Substitutions in a minibinder against arsenate reductase

The target is arsenate reductase from Bowdeniella.

Target sequence: MSETTIYHNAACSKSRAAMAELAGREVRVINYLATPPSRDELLELLSMLVDEPSALVRRGDSFIAAGLTRADVESAEQVATVLAEHPELMERPVIVARGRAIIGRPTSRVREFLTEG

Starting binder: SRRREEIDERYVEQIDALIDEIEEKLMKGELTAEDFARYVERSKRKIREGLKYAAPERLPLYRDMRYDLSVAAYALEVMIRDRGEEPEDLRALL

Modelled complex:
């Protein structure tokens, strides 16, 4: 039985939907707001991410309020730095399995990811 | 009540589906400002209606979905600027 990890936020409907797709599996749940990942943990996550590094950063009102720009979140190194300081900007859910990671948006992507293999 | 919960859940599902469509079109580069405005208006109506039924502990879900719309607005503004155009203030629609 393979171990799957989810970076989860219970206030996020997509994160809740991903949790539902993981029902019945052995899953490690990381509440990344309560237990923020370190820069090194984020670099490892980014090394497995199918998406571009910049996709892991939510760029809405909070991003702008933090004084960040697109140029601050282009590389994996920059993204890890930003998210270590601003865990609230992390896109979610993030599903990690089999040495790969995806952003679980839309929720059908999670189902497809879980059936690969 | 059970009926109120079912109505709230239905609205959350409908809003999620609209956000999925927005995000999918953004990823494909197919979202126009006009389409986005229509999606936002539909989403805002459903948020207003759903909030009439939501228990207090469910309110963060609605705030998060509204924030997802702001993320989409920013992304669309960037996409429009990347084409050499000046976007309307799309976040003002929210």
């Amino acid at each position: 039985m393979s171990e799957t990890t989810i970076y989860h936020n219970a206030a996020c409907s997509k994160s809740r939907a991903a949790m539902a797709e993981l029902a019945g599996r052995e899953v490690r749940v990381i509440n990344y707001l309560a237990t923020p990942p370190s820069r090194d943990e984020l670099l490892e996550l980014l090394s497995m991410l199918v998406d571009e590094p910049s996709a892991l950063v939510r760029r809405g009102d909070s991003f702008i309020a933090a004084g960040l720009t697109r140029a601050d979140v282009e590389s994996a190194e920059q993204v890890a730095t930003v998210l270590a300081e601003h865990p609230e900007l992390m896109e979610r859910p993030v599903i990690v399995a089999r040495g790969r990671a995806i952003i679980g948006r839309p929720t059908s992507r999670v189902r497809e990811f879980l059936t690969e293999g | 009540s059970r009926r109120r919960e079912e109505i709230d859940e239905r609205y959350v599902e409908q809003i999620d589906a609209l956000i999925d469509e927005i995000e999918e079109k953004l990823m494909k580069g197919e979202l126009t400002a006009e389409d986005f405005a229509r999606y936002v208006e539909r989403s805002k109506r459903k948020i207003r209606e759903g909030l009439k039924y939501a228990a207090p502990e469910r309110l963060p879900l609605y705030r998060d979905m509204r924030y997802d719309l702001s993320v989409a607005a920013y992304a669309l503004e960037v996409m429009i600027r990347d084409r050499g155009e000046e976007p309307e203030d799309l976040r003002a629609l929210l």

All structures and effects described here come from computational predictions judged at the interface, not from measurements.

What does Y67P, in the binder's third helix, do to the starting design? The candidate is predicted to bind far more weakly. Y67 lies against target R58, G60, D61 and S62 and hydrogen bonds to the S62 backbone, whereas the proline version has no reliable placement on the target. Proline probably both removes those contacts and disrupts the helix. The starting design remains the incumbent, the best so far.

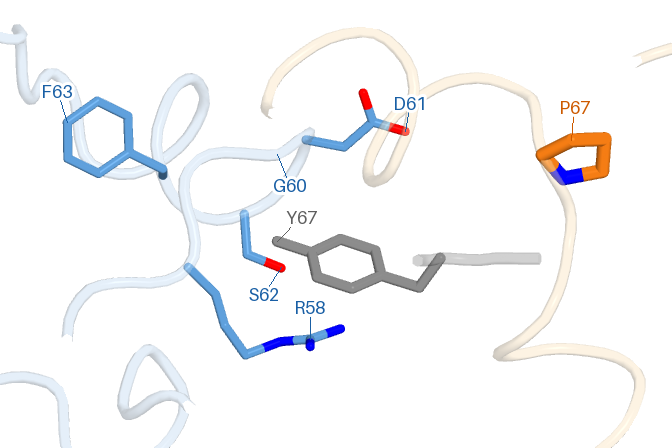
Y67P, overlaid on the earlier pose near target R58, G60, D61 and S62, with the old side chain gray, the new one orange and target residues blue. Throughout, dashed lines are the polar contacts of just the one model drawn; the text goes by what most predictions agree on, which may be fewer bonds.

How does D20V, in the binder's first helix, fare? Computed binding drops sharply. D20 forms a salt bridge with target K14, and with valine no dependable complex emerges. An uncharged side chain cannot pair with the lysine, which likely explains the loss.

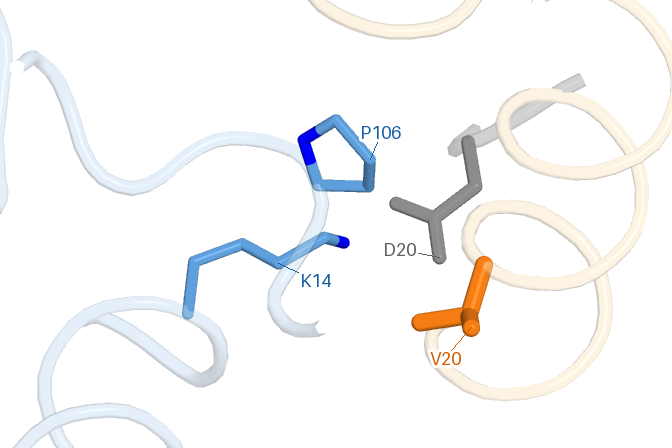
D20V beside target K14 and P106.

What follows from Y74K, in the third helix? It is expected to hurt badly. The tyrosine rests on target R59, F63 and I64, while the lysine candidate's position is uncertain. Lysine lacks the broad ring and may be repelled by the target's nearby arginines.

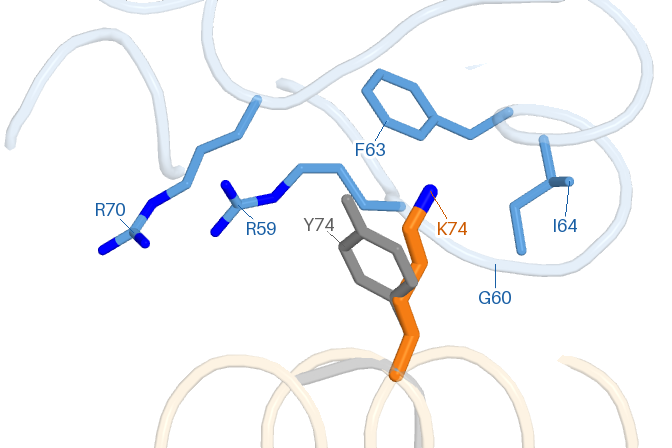
Y74K, overlaid on the earlier pose near target R59, F63, I64 and R70.

Does E23D, in the first helix, make a difference? Computed binding is about unchanged, and the incumbent stays. E23 makes a salt bridge with target R105, but the shorter aspartate only grazes R105 and P106. That bridge seems dispensable, at least while the negative charge remains.

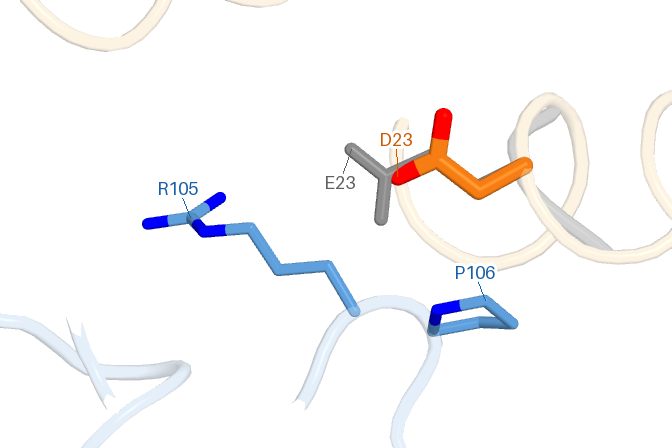
E23D near target R105 and P106, with the old binder overlaid on the new pose.

What is the effect of V71W, in the third helix? The candidate is predicted to bind much more weakly. V71 sits against the target loop at R58 and R59, and tryptophan leaves no trustworthy binding arrangement. Its double ring is probably too large for the space.

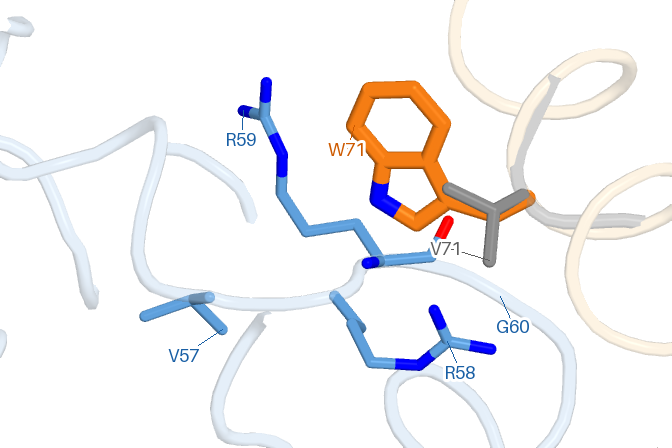
V71W, overlaid on the earlier pose near target R58, R59 and G60.

What happens with D20K? Computed binding falls steeply. A positive charge replaces the acid paired with target K14, and the binder finds no convincing position. As with valine, the salt bridge is forfeited, and repulsion may add to the cost.

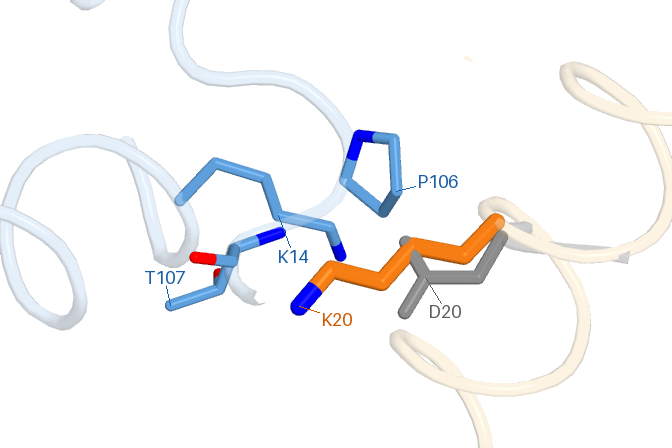
D20K, overlaid on the earlier pose near target K14, P106 and T107.

How does V71Y compare with the incumbent? It is expected to hurt severely. Valine's fit against target R58 and R59 gives way to an uncertain complex. Together with tryptophan, this suggests that the site cannot accommodate a large, rigid ring.

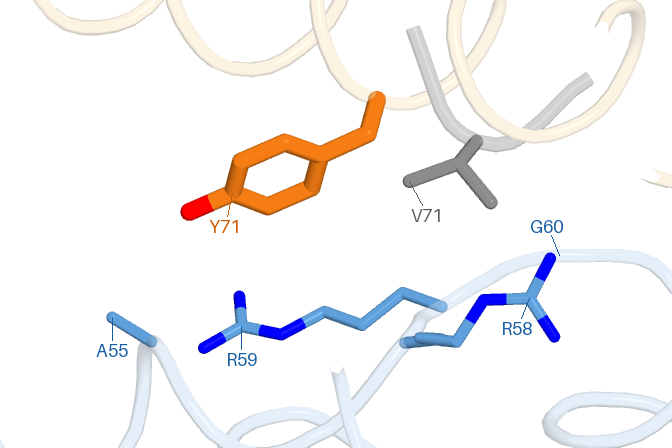
V71Y beside target R58, R59 and G60.

What comes of D64G, in the third helix? Computed binding goes down. D64 touches target A11 and C12 and forms salt bridges with target R58 and R92, whereas glycine merely brushes that R58. Losing both charge and packing is the likely cause, and glycine may also loosen the helix.

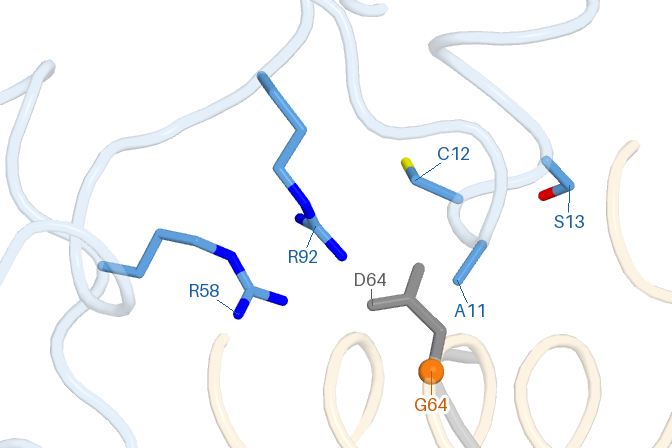
D64G among target A11, C12, R58 and R92.

What does V71L do? The candidate is predicted to bind more tightly and becomes the incumbent. Leucine meets the same target residues as valine, R58 and R59. Nearby, binder Y67 gains a hydrogen bond to the target's D61 backbone and loses its packing against G60. A slightly longer nonpolar side chain may fit the arginines' hydrocarbon stems better, without the bulk of a ring.

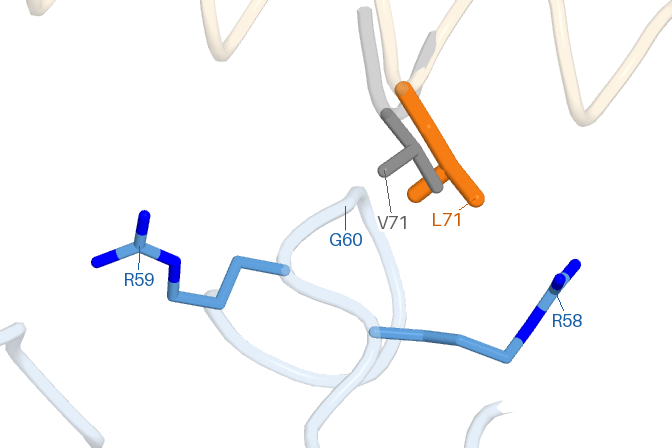
V71L beside target R58, R59 and G60.

With L71 in place, how does D16S, in the first helix, fare? Computed binding drops a long way. D16 hydrogen bonds to target S13 and holds K14 through both a salt bridge and a backbone hydrogen bond. With serine the binder docks differently, and the residue only skims target R105. The aspartate apparently helps fix the binder's orientation.

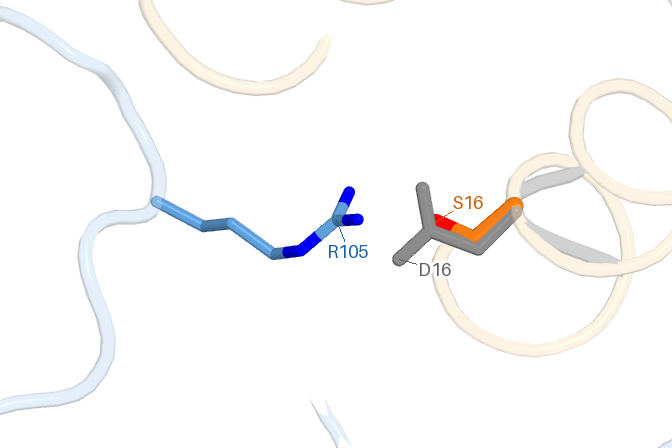
D16S near target R105, with the old binder overlaid on the new pose.

What is the result of E24P, also in the first helix? It is expected to hurt greatly. E24 leans on target P106, and the proline candidate cannot be placed reliably. Proline lacks the backbone NH that a helix needs, so distortion may matter more than the lost contact.

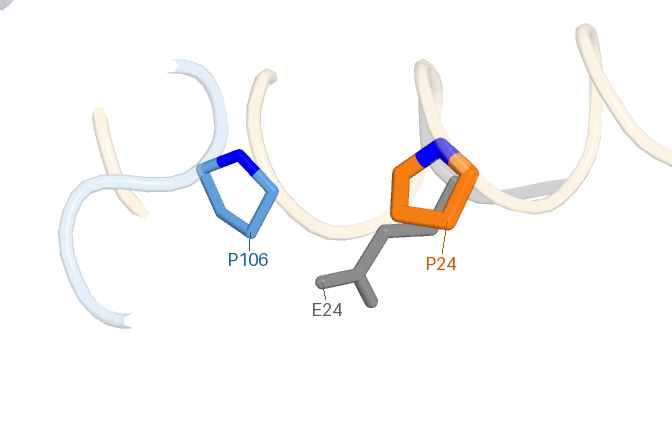
E24P, overlaid on the earlier pose near target P106.

What does D64W bring? The candidate is predicted to bind far more weakly. The incumbent's D64 touches target C12 and pairs with target R58 and R92, but no credible complex forms with tryptophan. Like glycine it removes the charge, and its bulk probably crowds the site as well.

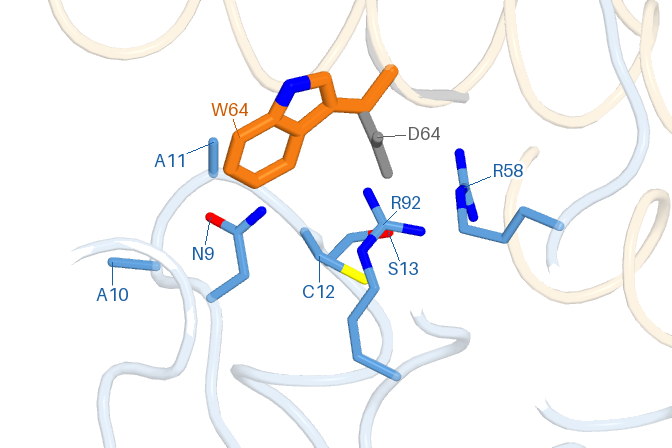
D64W, overlaid on the earlier pose near target A11, C12, R58 and R92.

How does M65F, in the third helix, turn out? Computed binding falls sharply. M65 makes only glancing contact with target S13, yet phenylalanine leaves the binder's placement in doubt. So faint a contact does not explain the loss, though a rigid ring may fit poorly where flexible methionine sits.

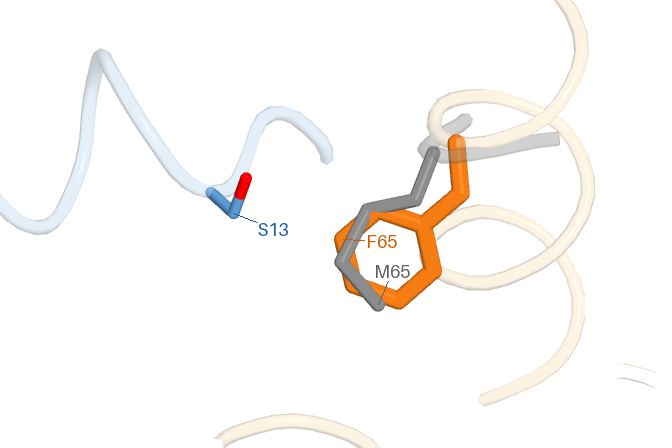
M65F beside target S13.

And what about M65H? It is expected to hurt. Histidine loses the light touch on target S13 and makes no lasting contact of its own. The binder shifts, and its L61 leaves target A11 and R16. An unfavorable approach between binder R58 and target R16 also disappears, evidently without compensating. Both rings suggest that this position affects how the binder seats.

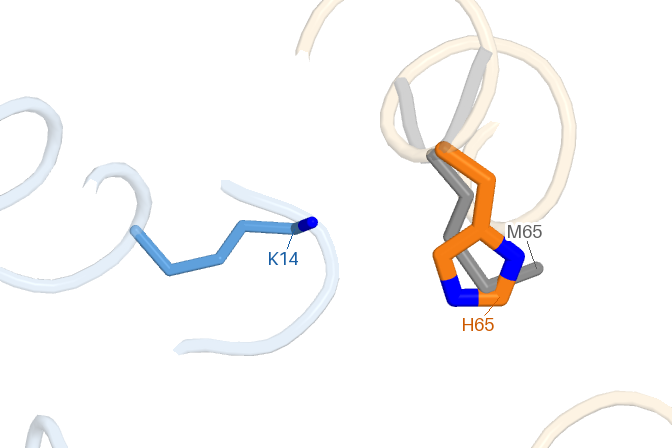
M65H near target K14, with the old binder overlaid on the new pose.

What is the effect of M27R, in the first helix? The candidate is predicted to bind much more tightly and becomes the incumbent, now carrying L71 and R27. Methionine has no consistent contact with the target, and arginine only just reaches target R105 and P106. These contacts do not explain so large a gain, especially beside another positive charge.

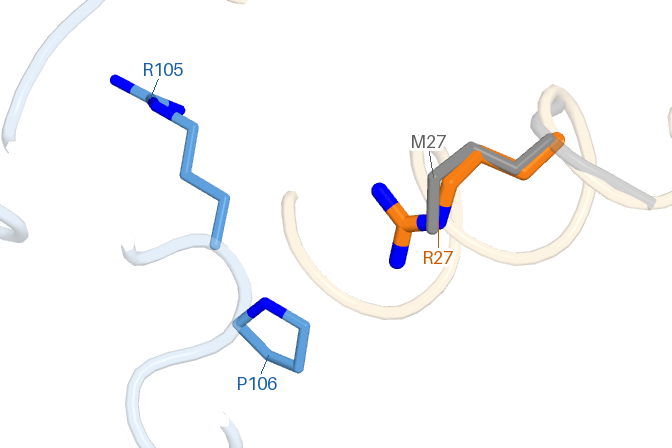
M27R beside target R105 and P106.

On this background, what does D20R do? Computed binding plunges. The incumbent's D20 pairs with target K14 and rests on P106, while arginine yields no dependable arrangement. Valine, lysine and arginine all remove the negative charge, which points to the salt bridge as what matters.

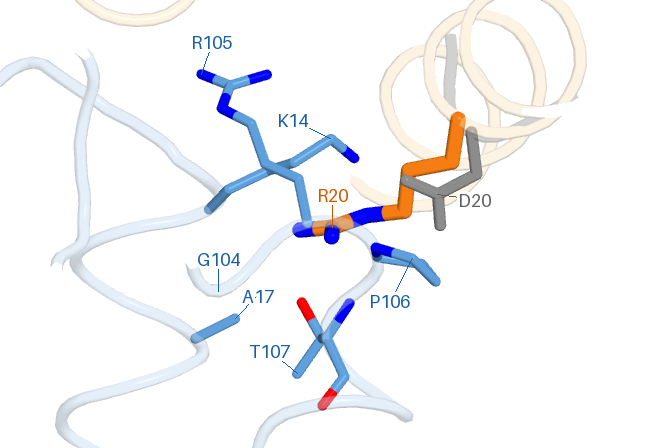
D20R, overlaid on the earlier pose near target K14, R105 and P106.

How does L71S fare? The candidate is predicted to bind more weakly. Serine trades leucine's packing on target R58 and R59 for a hydrogen bond to the R59 backbone. Binder Y67 moves one backbone hydrogen bond from target D61 to G60 and packs against both. The new polar contact apparently cannot replace the nonpolar surface, so leucine stays.

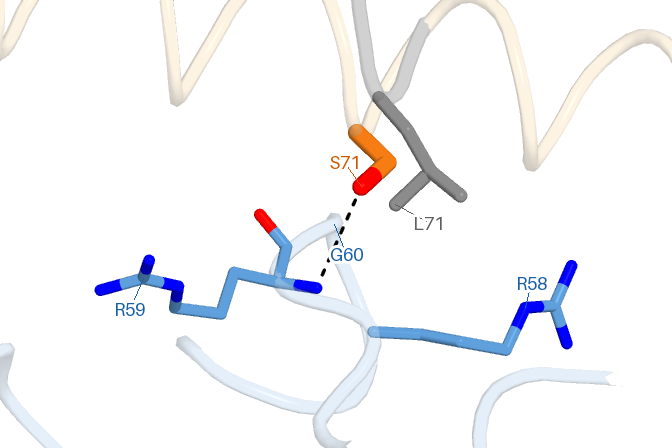
L71S beside target R58, R59 and G60.

What follows from V78E, in the third helix? It is expected to help, and the candidate becomes the incumbent. Valine only packs against target R70, whereas glutamate keeps that contact and adds salt bridges to R59 and R70. Binder Y74 leaves target R59, settles against G60 and D61, and hydrogen bonds to D61. An acid between two arginines plausibly accounts for the gain, perhaps aided by the tyrosine's adjustment.

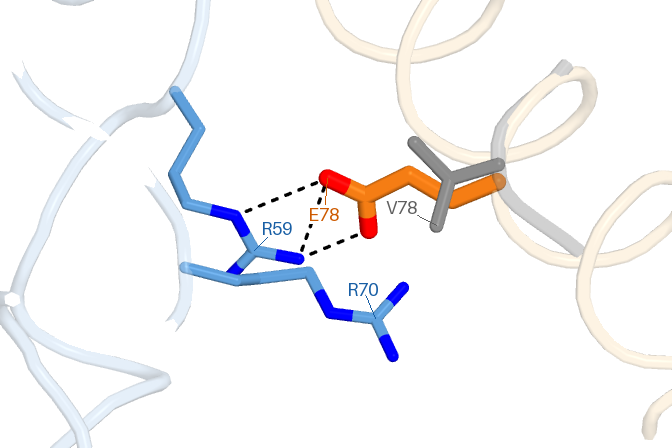
V78E beside target R59 and R70.

The best design overall combines M27R, V71L and V78E. It is predicted to bind far more tightly than the starting design, and its interface is modelled with confidence.

Final binder: SRRREEIDERYVEQIDALIDEIEEKLRKGELTAEDFARYVERSKRKIREGLKYAAPERLPLYRDMRYDLSLAAYALEEMIRDRGEEPEDLRALL

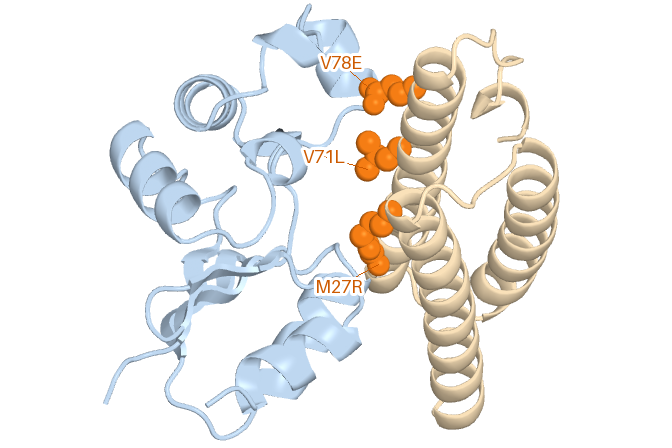
The final complex, with the target pale blue, the binder pale orange and the side chains that differ from the start as orange spheres.

The predictions favor a binder that meets this target's positive charges with well-placed acids: D16 and D20 at target K14, D64 at target R58 and R92, and E78 at target R59 and R70. Binder D68 and D82 also pair with target R105 and R70, respectively, though neither is tested by substitution. Position 23 does about equally well with either acid.

Along the target's stretch from R58 to I64, the predictions favor binder tyrosines at 67 and 74, which supply both packing and hydrogen bonds, and a medium-sized nonpolar side chain at 71, where leucine does best of those tried. They also favor methionine at 65 and arginine at 27, although direct contacts explain neither well. The changes to avoid are removing the acids at 16, 20 or 64, placing rings at 64, 65 or 71, shrinking 71 to serine, putting lysine at 74, and introducing proline into the contacting helices.